# Fitting a nanobody to a cupin domain

A tryptophan on an exposed strand is the landmark of this site on a Cupin_2 domain-containing protein from Hyphomicrobiales. The binder is a nanobody, and both chains are numbered sequentially, without an antibody numbering scheme. The structures are predictions, and every effect on binding is computed from the modelled interface, not measured.

Target sequence: MPQFGRDDPSYDIADLRDYDLPPEAPALAQGLFRFNGINLRHCVIENGATDWLRHVDSDALFQVLDGELLVDLRLPDDAGIRNIVVKAGQVISIHAGVEHRTYSHGRAVLLVMDALAA

Starting nanobody: QVQLQESGGGLVQAGGSLRLSCAASGNINEDFLLGWYRQAPGKEREFVAGILSNIEAYADSVKGRFTISRDNAKNTVYLQMNSLKPEDTAVYYCAAIDTFTREIYWGQGTQVTVSS

In silico complex, binder last:
């Protein structure tokens, strides 16, 4: 019988074409849901850059779903800023502690996955 | 439901430092981004810095000069502001943002004035 939780939906769904973030909220503020300790966030970047981010003790993974993502990495030891292009269909893993900023010259749609502290 | 109490603003000479504090209370948890905004006269309120769990975020204009930190035991967020410039003059607001509902809670603001 389907009464043992099969009638209770146990899923989350989000349409990544919908981006509903108040104008004052930073892109970091758009959470979708958690999955096994991973925070899944949605970000749409249009003709601009995000704030500088640093994940203190976890890696961050950016998956580009649409458009092109430009990533600035601030290199250690004052070695400057590295610029990386991540195209739709690609992912980039940015390691813990690496300061980074993402931007797009047009529109980029991404998923961001990172661990929250326990 | 979420209450924010700011302290630490004041008058300081250019090149100087200030430390802002914001105590958060109420129905708040690890899914809230705690941070700072500022509003200079005649300008829109802008994001300055925030912390969500172990993730720090900084506006480009303050990166390298300001440092955000959090004391989880006191549920208090701090903004250490170094190498202050006259253009940092603004009312600084503490904010808490529920990252799933996107609701924003605001403090009353504290004035920071940087003289040349």
């Amino acid at each position: 019988m389907p009464q043992f939780g099969r009638d209770d939906p146990s899923y989350d769904i989000a349409d990544l074409r919908d981006y509903d973030l108040p104008p004052e909220a930073p892109a970091l503020a758009q959470g979708l849901f958690r999955f096994n300790g991973i925070n899944l966030r949605h970000c749409v970047i249009e003709n601009g850059a995000t704030d500088w981010l640093r994940h203190v003790d976890s890696d961050a993974l950016f998956q580009v779903l649409d458009g092109e993502l430009l990533v600035d990495l601030r290199l250690p030891d004052d070695a400057g800023i590295r610029n990386i292009v991540v195209k739709a269909g690609q992912v980039i893993s940015i390691h813990a502690g690496v300061e980074h900023r993402t931007y797009s010259h047009g529109r980029a749609v991404l998923l961001v996955m990172d661990a929250l502290a326990a | 439901q979420v209450q924010l109490q700011e302290s630490g603003g004041g008058l300081v000479q250019a090149g100087g430092s200030l430390r802002l504090s914001c105590a958060a209370s109420g129905n708040i948890n690890e899914d809230f981004l705690l941070g700072w905004y500022r509003q200079a006269p005649g300008k829109e309120r802008e994001f300055v810095a925030g912390i969500l769990s172990n993730i720090e975020a900084y506006a480009d204009s303050v990166k390298g000069r300001f440092t955000i930190s959090r004391d989880n035991a006191k549920n208090t967020v701090y903004l250490q502001m170094n190498s202050l410039k006259p253009e940092d003059t603004a009312v600084y607001y503490c904010a808490a943002i529920d990252t799933f509902t996107r609701e924003i809670y605001w403090g009353q603001g504290t004035q920071v004035t940087v003289s040349s």

In the starting model, the nanobody's CDR2 pairs backbone to backbone with the target's Trp52, Arg54 and Val56. CDR3 lies against target residues 29 to 33, and two CDR1 carboxylates meet target Arg34. Each step mutates the best design so far, called the baseline. Residues belong to the nanobody unless assigned to the target.

## Step 1: Isoleucine in place of Asn54, tyrosine in place of Ile97

The predicted effect of this pair is strongly negative, and no reliable pose emerges. Asn54 in CDR2 hydrogen bonds to target Asp57 and Ser58, which an isoleucine side chain cannot do. Ile97 in CDR3 rests on target Ala25, where tyrosine may be too bulky. Either mutation could be responsible.

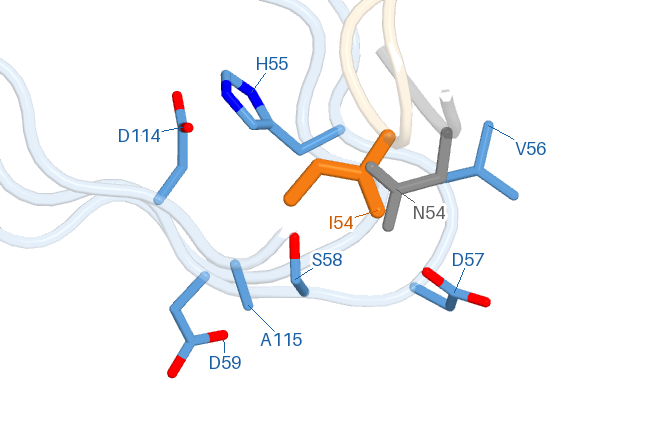
Isoleucine in place of Asn54, overlaid on the baseline pose near target Asp57 and Ser58, with old side chains gray, new ones orange and target residues blue. Only one of the repeated predictions is pictured each time, with dashes for its possible hydrogen bonds; the text follows the consensus of the predictions, so the two can differ.

## Step 2: Valine in place of Glu56

Valine here is expected to reduce affinity sharply, and the complex cannot be modelled with confidence. Glu56 makes both a backbone hydrogen bond and a salt bridge with target Arg54. Valine suits a strand but carries no charge, so the salt bridge probably matters.

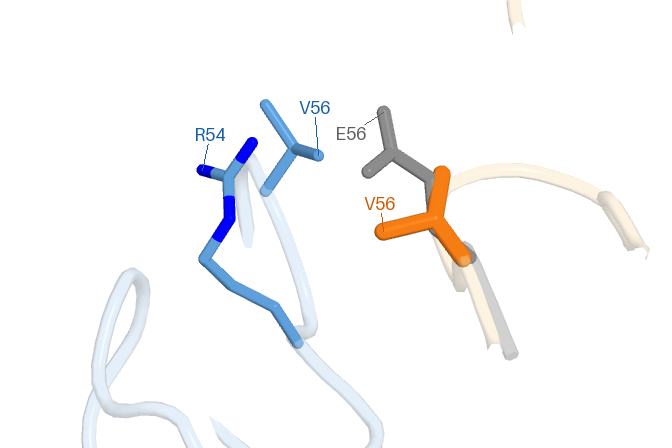
Valine in place of Glu56, with target Arg54 and Val56.

## Step 3: Lysine in place of Arg102, valine in place of Ile104

This double mutant is a poorer predicted binder. Lys102 hydrogen bonds to target Gln30 but gives up arginine's bond to the backbone of target Gly31, while Val104 settles against target Pro22. Contacts also shift beyond CDR3, so the cause is hard to assign.

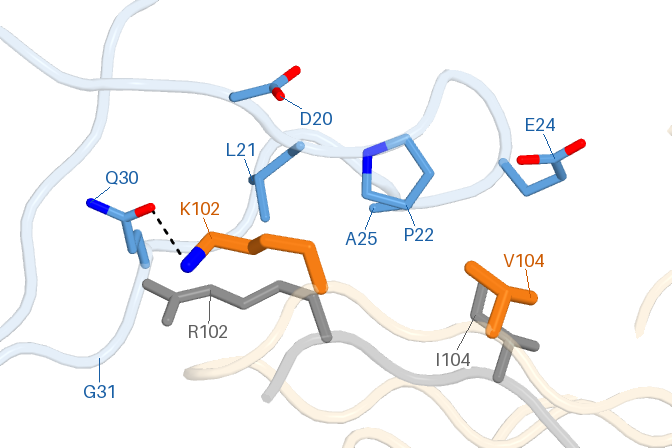
Lysine in place of Arg102 and valine in place of Ile104, near target Pro22, Gln30 and Gly31.

## Step 4: Isoleucine in place of Glu30

The calculation favors this CDR1 mutation. Glu30 forms a salt bridge with target Arg34, whereas isoleucine leans on target Leu116 and Ala118. The bridge may be dispensable because Asp31 also pairs with that arginine. Ile30 joins the baseline.

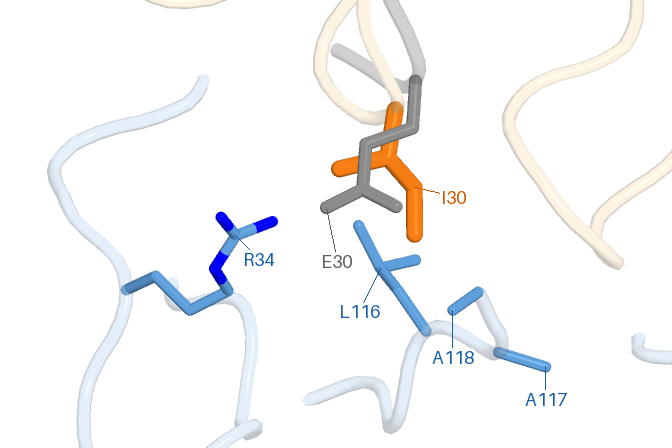
Isoleucine in place of Glu30, with target Arg34, Leu116 and Ala118.

## Step 5: Tyrosine in place of Ala57

Tyrosine is predicted to be very harmful, leaving no dependable pose. Ala57 only grazes target Leu28, Trp52 and Leu53, but it sits between two residues that pair with the target's backbone. A large ring could pry those strands apart.

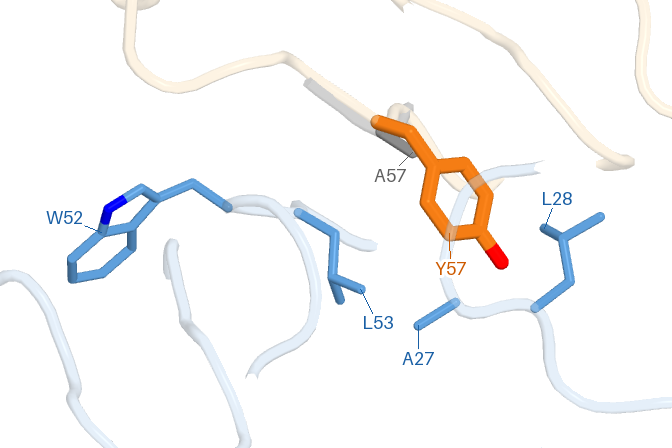
Tyrosine in place of Ala57, with target Leu28, Trp52 and Leu53.

## Step 6: Tyrosine in place of Arg102

The predicted effect is negative. Tyrosine lies along target residues 20 to 23 and finds new backbone hydrogen bonds, but arginine's salt bridge to target Asp20 and bond to target Gly31 disappear. Ile30 and Ser53 also leave target Leu116. On this baseline, the losses apparently outweigh the gains.

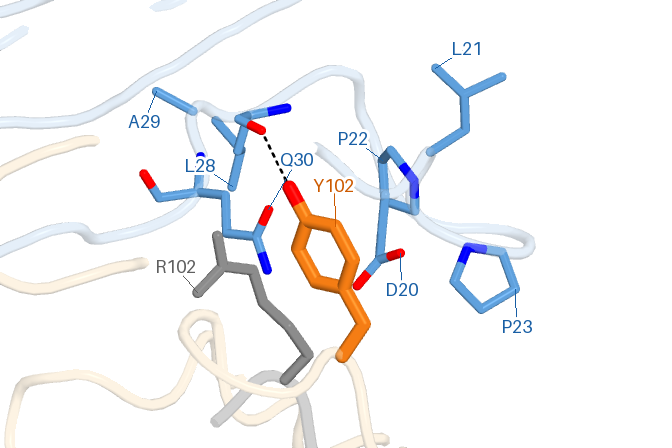
Tyrosine in place of Arg102, with target Asp20, Pro22 and Gln30.

## Step 7: Lysine in place of Ala59

This mutation is predicted to be harmless but brings no gain, so Ala59 stays. Both side chains merely brush target Asp51. A nearby opposite charge does not guarantee a salt bridge.

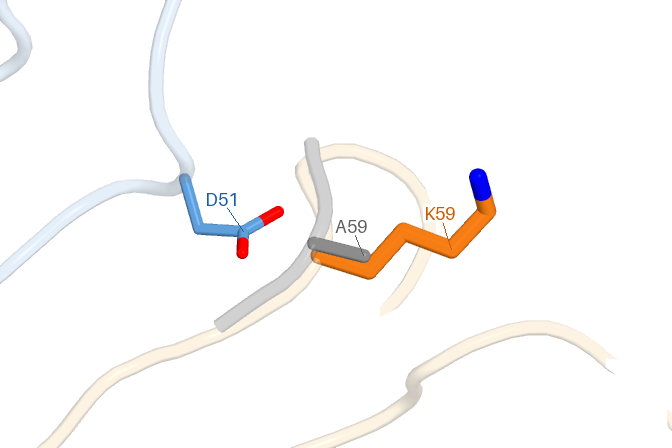
Lysine in place of Ala59, beside target Asp51.

## Step 8: Isoleucine in place of Ser53

The calculation strongly disfavors isoleucine and yields no trustworthy pose. Ser53 nestles against target Leu116 and hydrogen bonds to the backbone of target Ala117. A branched side chain without a hydroxyl probably crowds this turn of CDR2.

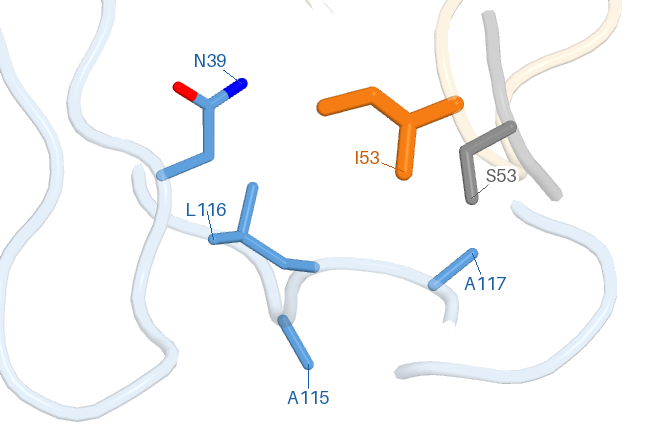
Isoleucine in place of Ser53, with target Leu116 and Ala117.

## Step 9: Isoleucine in place of Thr99

The Ile99 variant is a better predicted binder and becomes the baseline. Like threonine, isoleucine touches target Ala29 and keeps a backbone hydrogen bond to target Gly31, so its own contacts do not explain the gain. A fully nonpolar side chain may suit the alanine better, and neighboring Phe100 now reaches target Arg34.

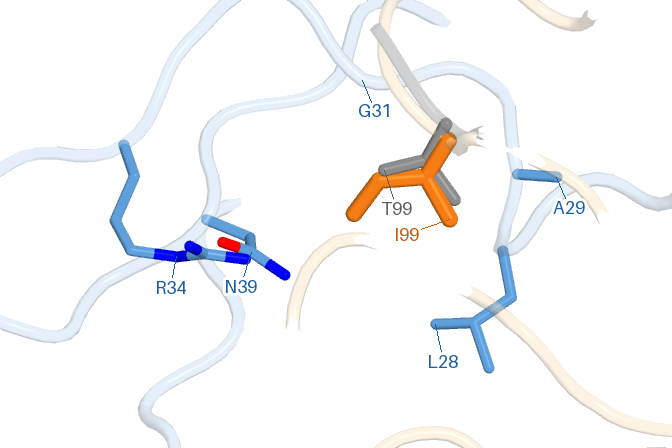
Isoleucine in place of Thr99, with target Ala29 and Gly31.

## Step 10: Glutamate in place of Ile30, leucine in place of Phe100

Together these mutations are expected to reduce affinity greatly. Glu30 leaves target Leu116 without restoring the bridge to target Arg34. Phe100 spans target Gly31 through Arg34, whereas leucine reaches only target Gly31 and Phe33. This step alone cannot separate the two losses.

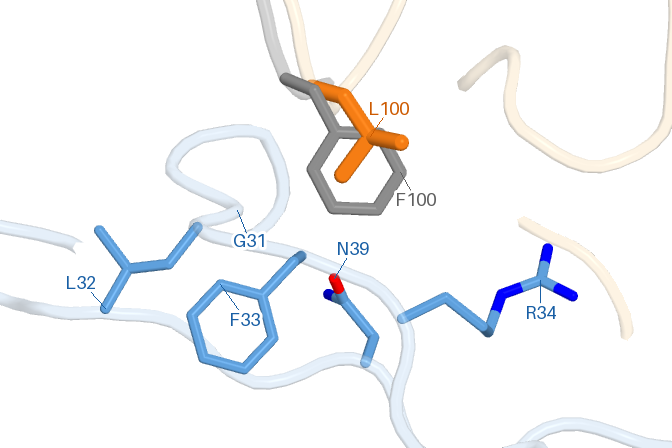
Leucine in place of Phe100, with target Gly31 through Arg34.

## Step 11: Methionine in place of Asn54, phenylalanine in place of Tyr58

The pair is heavily disfavored by the calculation. Both positions keep their backbone hydrogen bonds, to target Val56 and Trp52 respectively, but methionine loses the bonds to target Asp57 and Ser58. That makes position 54 the likelier cause, though it is not tested alone.

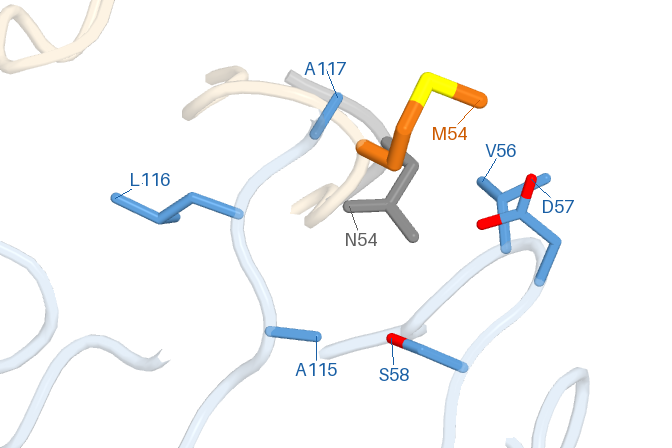
Methionine in place of Asn54, with target Val56, Asp57 and Ser58.

## Step 12: Phenylalanine in place of Leu52

Phenylalanine makes a much poorer predicted binder. It keeps leucine's contact with target Leu28 and adds target Asn39, yet Ile30 parts from target Leu116 and Leu33 from target Pro26. The rigid ring may disturb the surrounding fit.

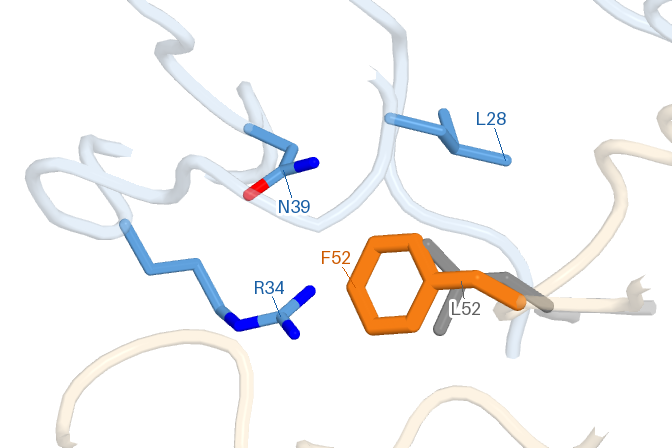
Phenylalanine in place of Leu52, with target Leu28 and Asn39.

## Step 13: Methionine in place of Leu52, leucine in place of Tyr58

Predicted binding is essentially unchanged, and the baseline stands. Flexible methionine touches target Leu28 more lightly than leucine does, apparently without a ring's disruption. Leu58 preserves the backbone bond to target Trp52, suggesting that tyrosine's side chain contributes little.

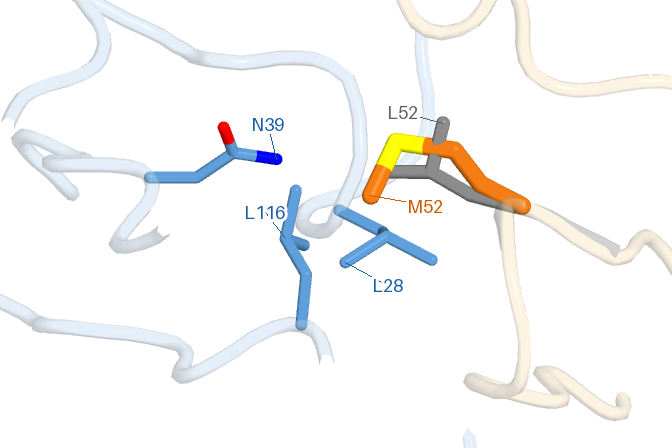
Methionine in place of Leu52, with target Leu28, Asn39 and Leu116.

## Step 14: Asparagine in place of Ile55

This mutation has a severely negative predicted effect, with no convincing pose. Ile55 fits among target Leu28, His55 and Asp114. Although two of those neighbors are polar, the space seems to need nonpolar bulk, which asparagine lacks.

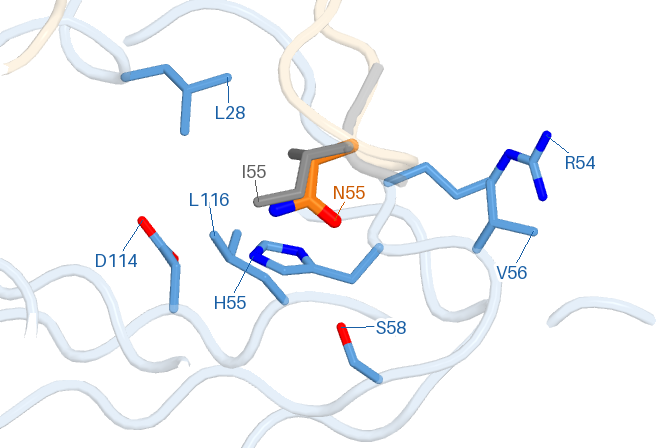
Asparagine in place of Ile55, overlaid on the baseline pose with target Leu28, His55 and Asp114.

## Step 15: Tryptophan in place of Leu52, tyrosine in place of Ile97

The two rings are predicted to be highly harmful, and the pose becomes uncertain. Leu52 rests on target Leu28, and Ile97 now on target Pro26. Crowding is plausible at both, though step 12 already shows that a ring at 52 can hurt on its own.

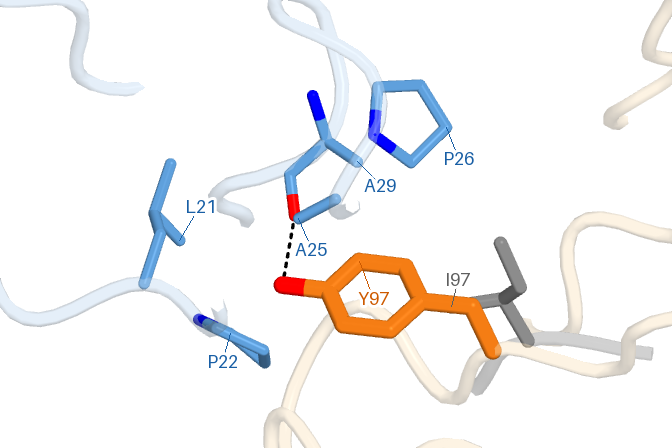
Tyrosine in place of Ile97, with target Ala25, Pro26 and Ala29.

## Step 16: Valine in place of Ala57

Valine is expected to reduce affinity. It presses on target Asp51 and Leu53, where alanine makes only glancing contact with the strand. Together with step 5, this suggests that there is little room here.

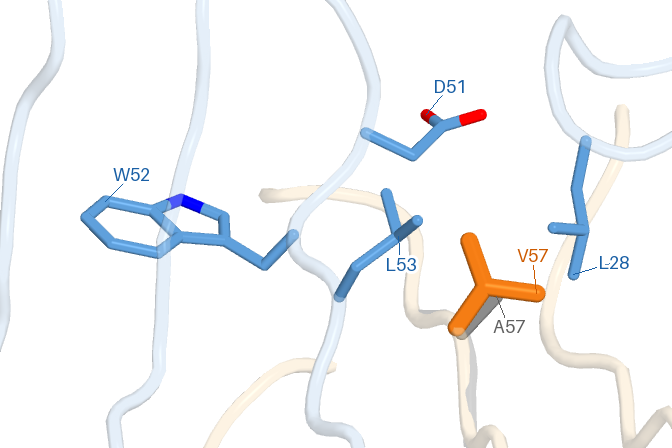
Valine in place of Ala57, with target Asp51 and Leu53.

## Step 17: Glutamate in place of Ile30

On its own, this reversal is neutral in the calculation, so Ile30 remains. Glu30 trades contact with target Leu116 for a backbone hydrogen bond to target Arg34. The advantage seen in step 4 thus appears to depend on context, and the large drop in step 10 points mainly to Leu100.

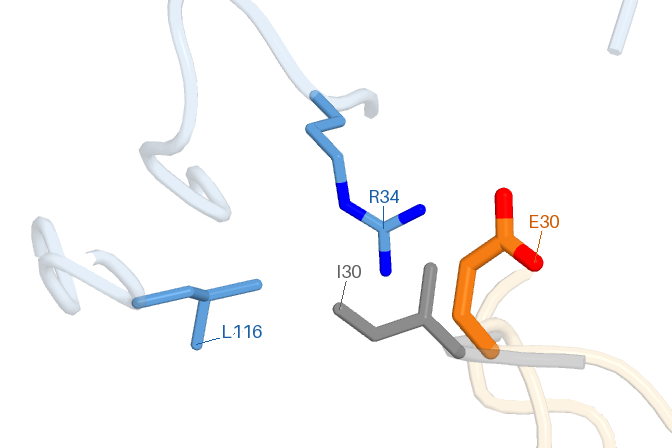
Glutamate in place of Ile30, with target Arg34 and Leu116.

## Step 18: Aspartate in place of Phe100

Aspartate gives a far poorer predicted binder. It loses all of phenylalanine's contacts with target Gly31 through Arg34 and only skims target Met1. The backbone bond from Ile99 to target Gly31 goes too, suggesting that the ring helps hold CDR3 in position.

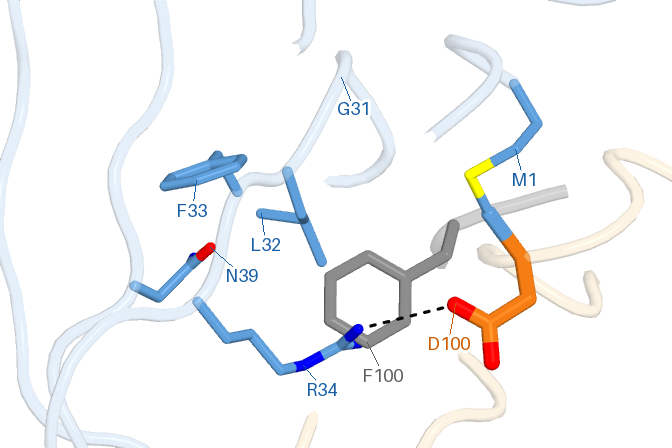
Aspartate in place of Phe100, with target Met1 and Gly31 through Arg34.

## Step 19: Tryptophan in place of Tyr58, tyrosine in place of Arg102

This pair is expected to enhance affinity and is carried forward. Trp58 keeps the backbone bond to target Trp52 and spreads across target Trp52, Leu53, Arg54 and Glu99. Arg102 touches only target Gln30 in this baseline, while Tyr102 adds target Pro2 and Pro22 and hydrogen bonds to target Tyr19 and Gly31. Tyr102 alone was disfavored in step 6, but on a different baseline, so neither mutation can claim the gain.

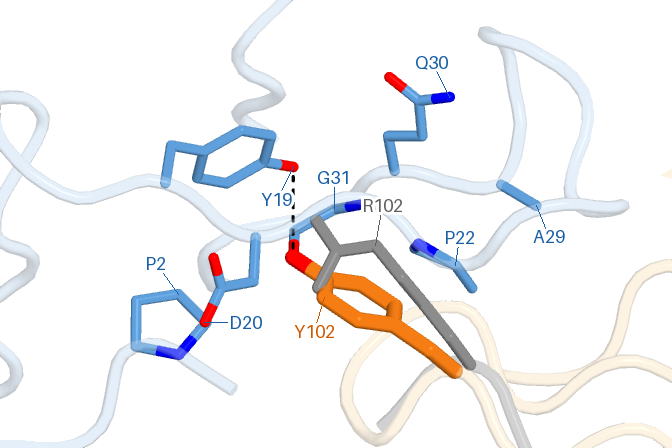
Tyrosine in place of Arg102, with target Pro2, Tyr19, Pro22, Gln30 and Gly31.

## The resulting design

The best design carries Ile30, Trp58, Ile99 and Tyr102. It is a much better predicted binder than the starting nanobody, and its interface is modelled with confidence.

Final nanobody: QVQLQESGGGLVQAGGSLRLSCAASGNINIDFLLGWYRQAPGKEREFVAGILSNIEAWADSVKGRFTISRDNAKNTVYLQMNSLKPEDTAVYYCAAIDIFTYEIYWGQGTQVTVSS

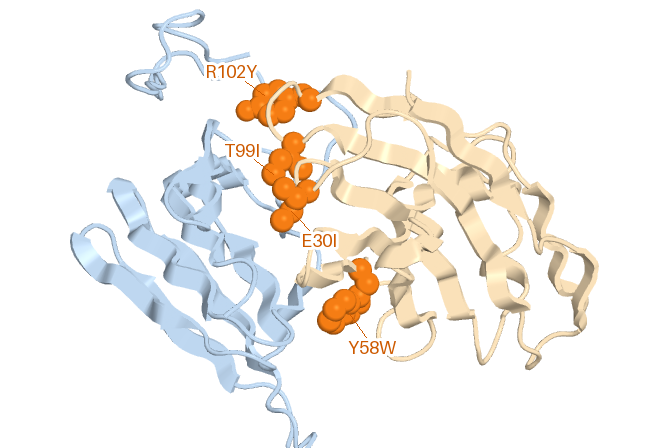
The final complex, with the target pale blue, the nanobody pale orange and the mutated side chains as orange spheres.

## What this target wants

Along the target's Trp52 strand and the following loop, the predictions favor an intact CDR2 pairing: nonpolar Ile55 beside target Leu28, acidic Glu56 against target Arg54, small residues at 53 and 57, and probably Asn54 for target Asp57 and Ser58. Position 52 suits an aliphatic side chain such as leucine.

In CDR3, they favor nonpolar Ile99 against target Ala29 and aromatic Phe100 across target Gly31 through Arg34. Trp58 and Tyr102 are supported only as a pair, while positions 30 and 59 are more forgiving. Asp31, Tyr37, Phe47 and Asp60 also contact the target but remain untested.

The calculations advise against rings at 52, extra bulk at 53 or 57, a polar residue at 55, and removing the charge at 56 or the ring at 100. Tyrosine at 97 is suspect, though never tried alone. Added contacts are favored only when the surrounding fit can accommodate them.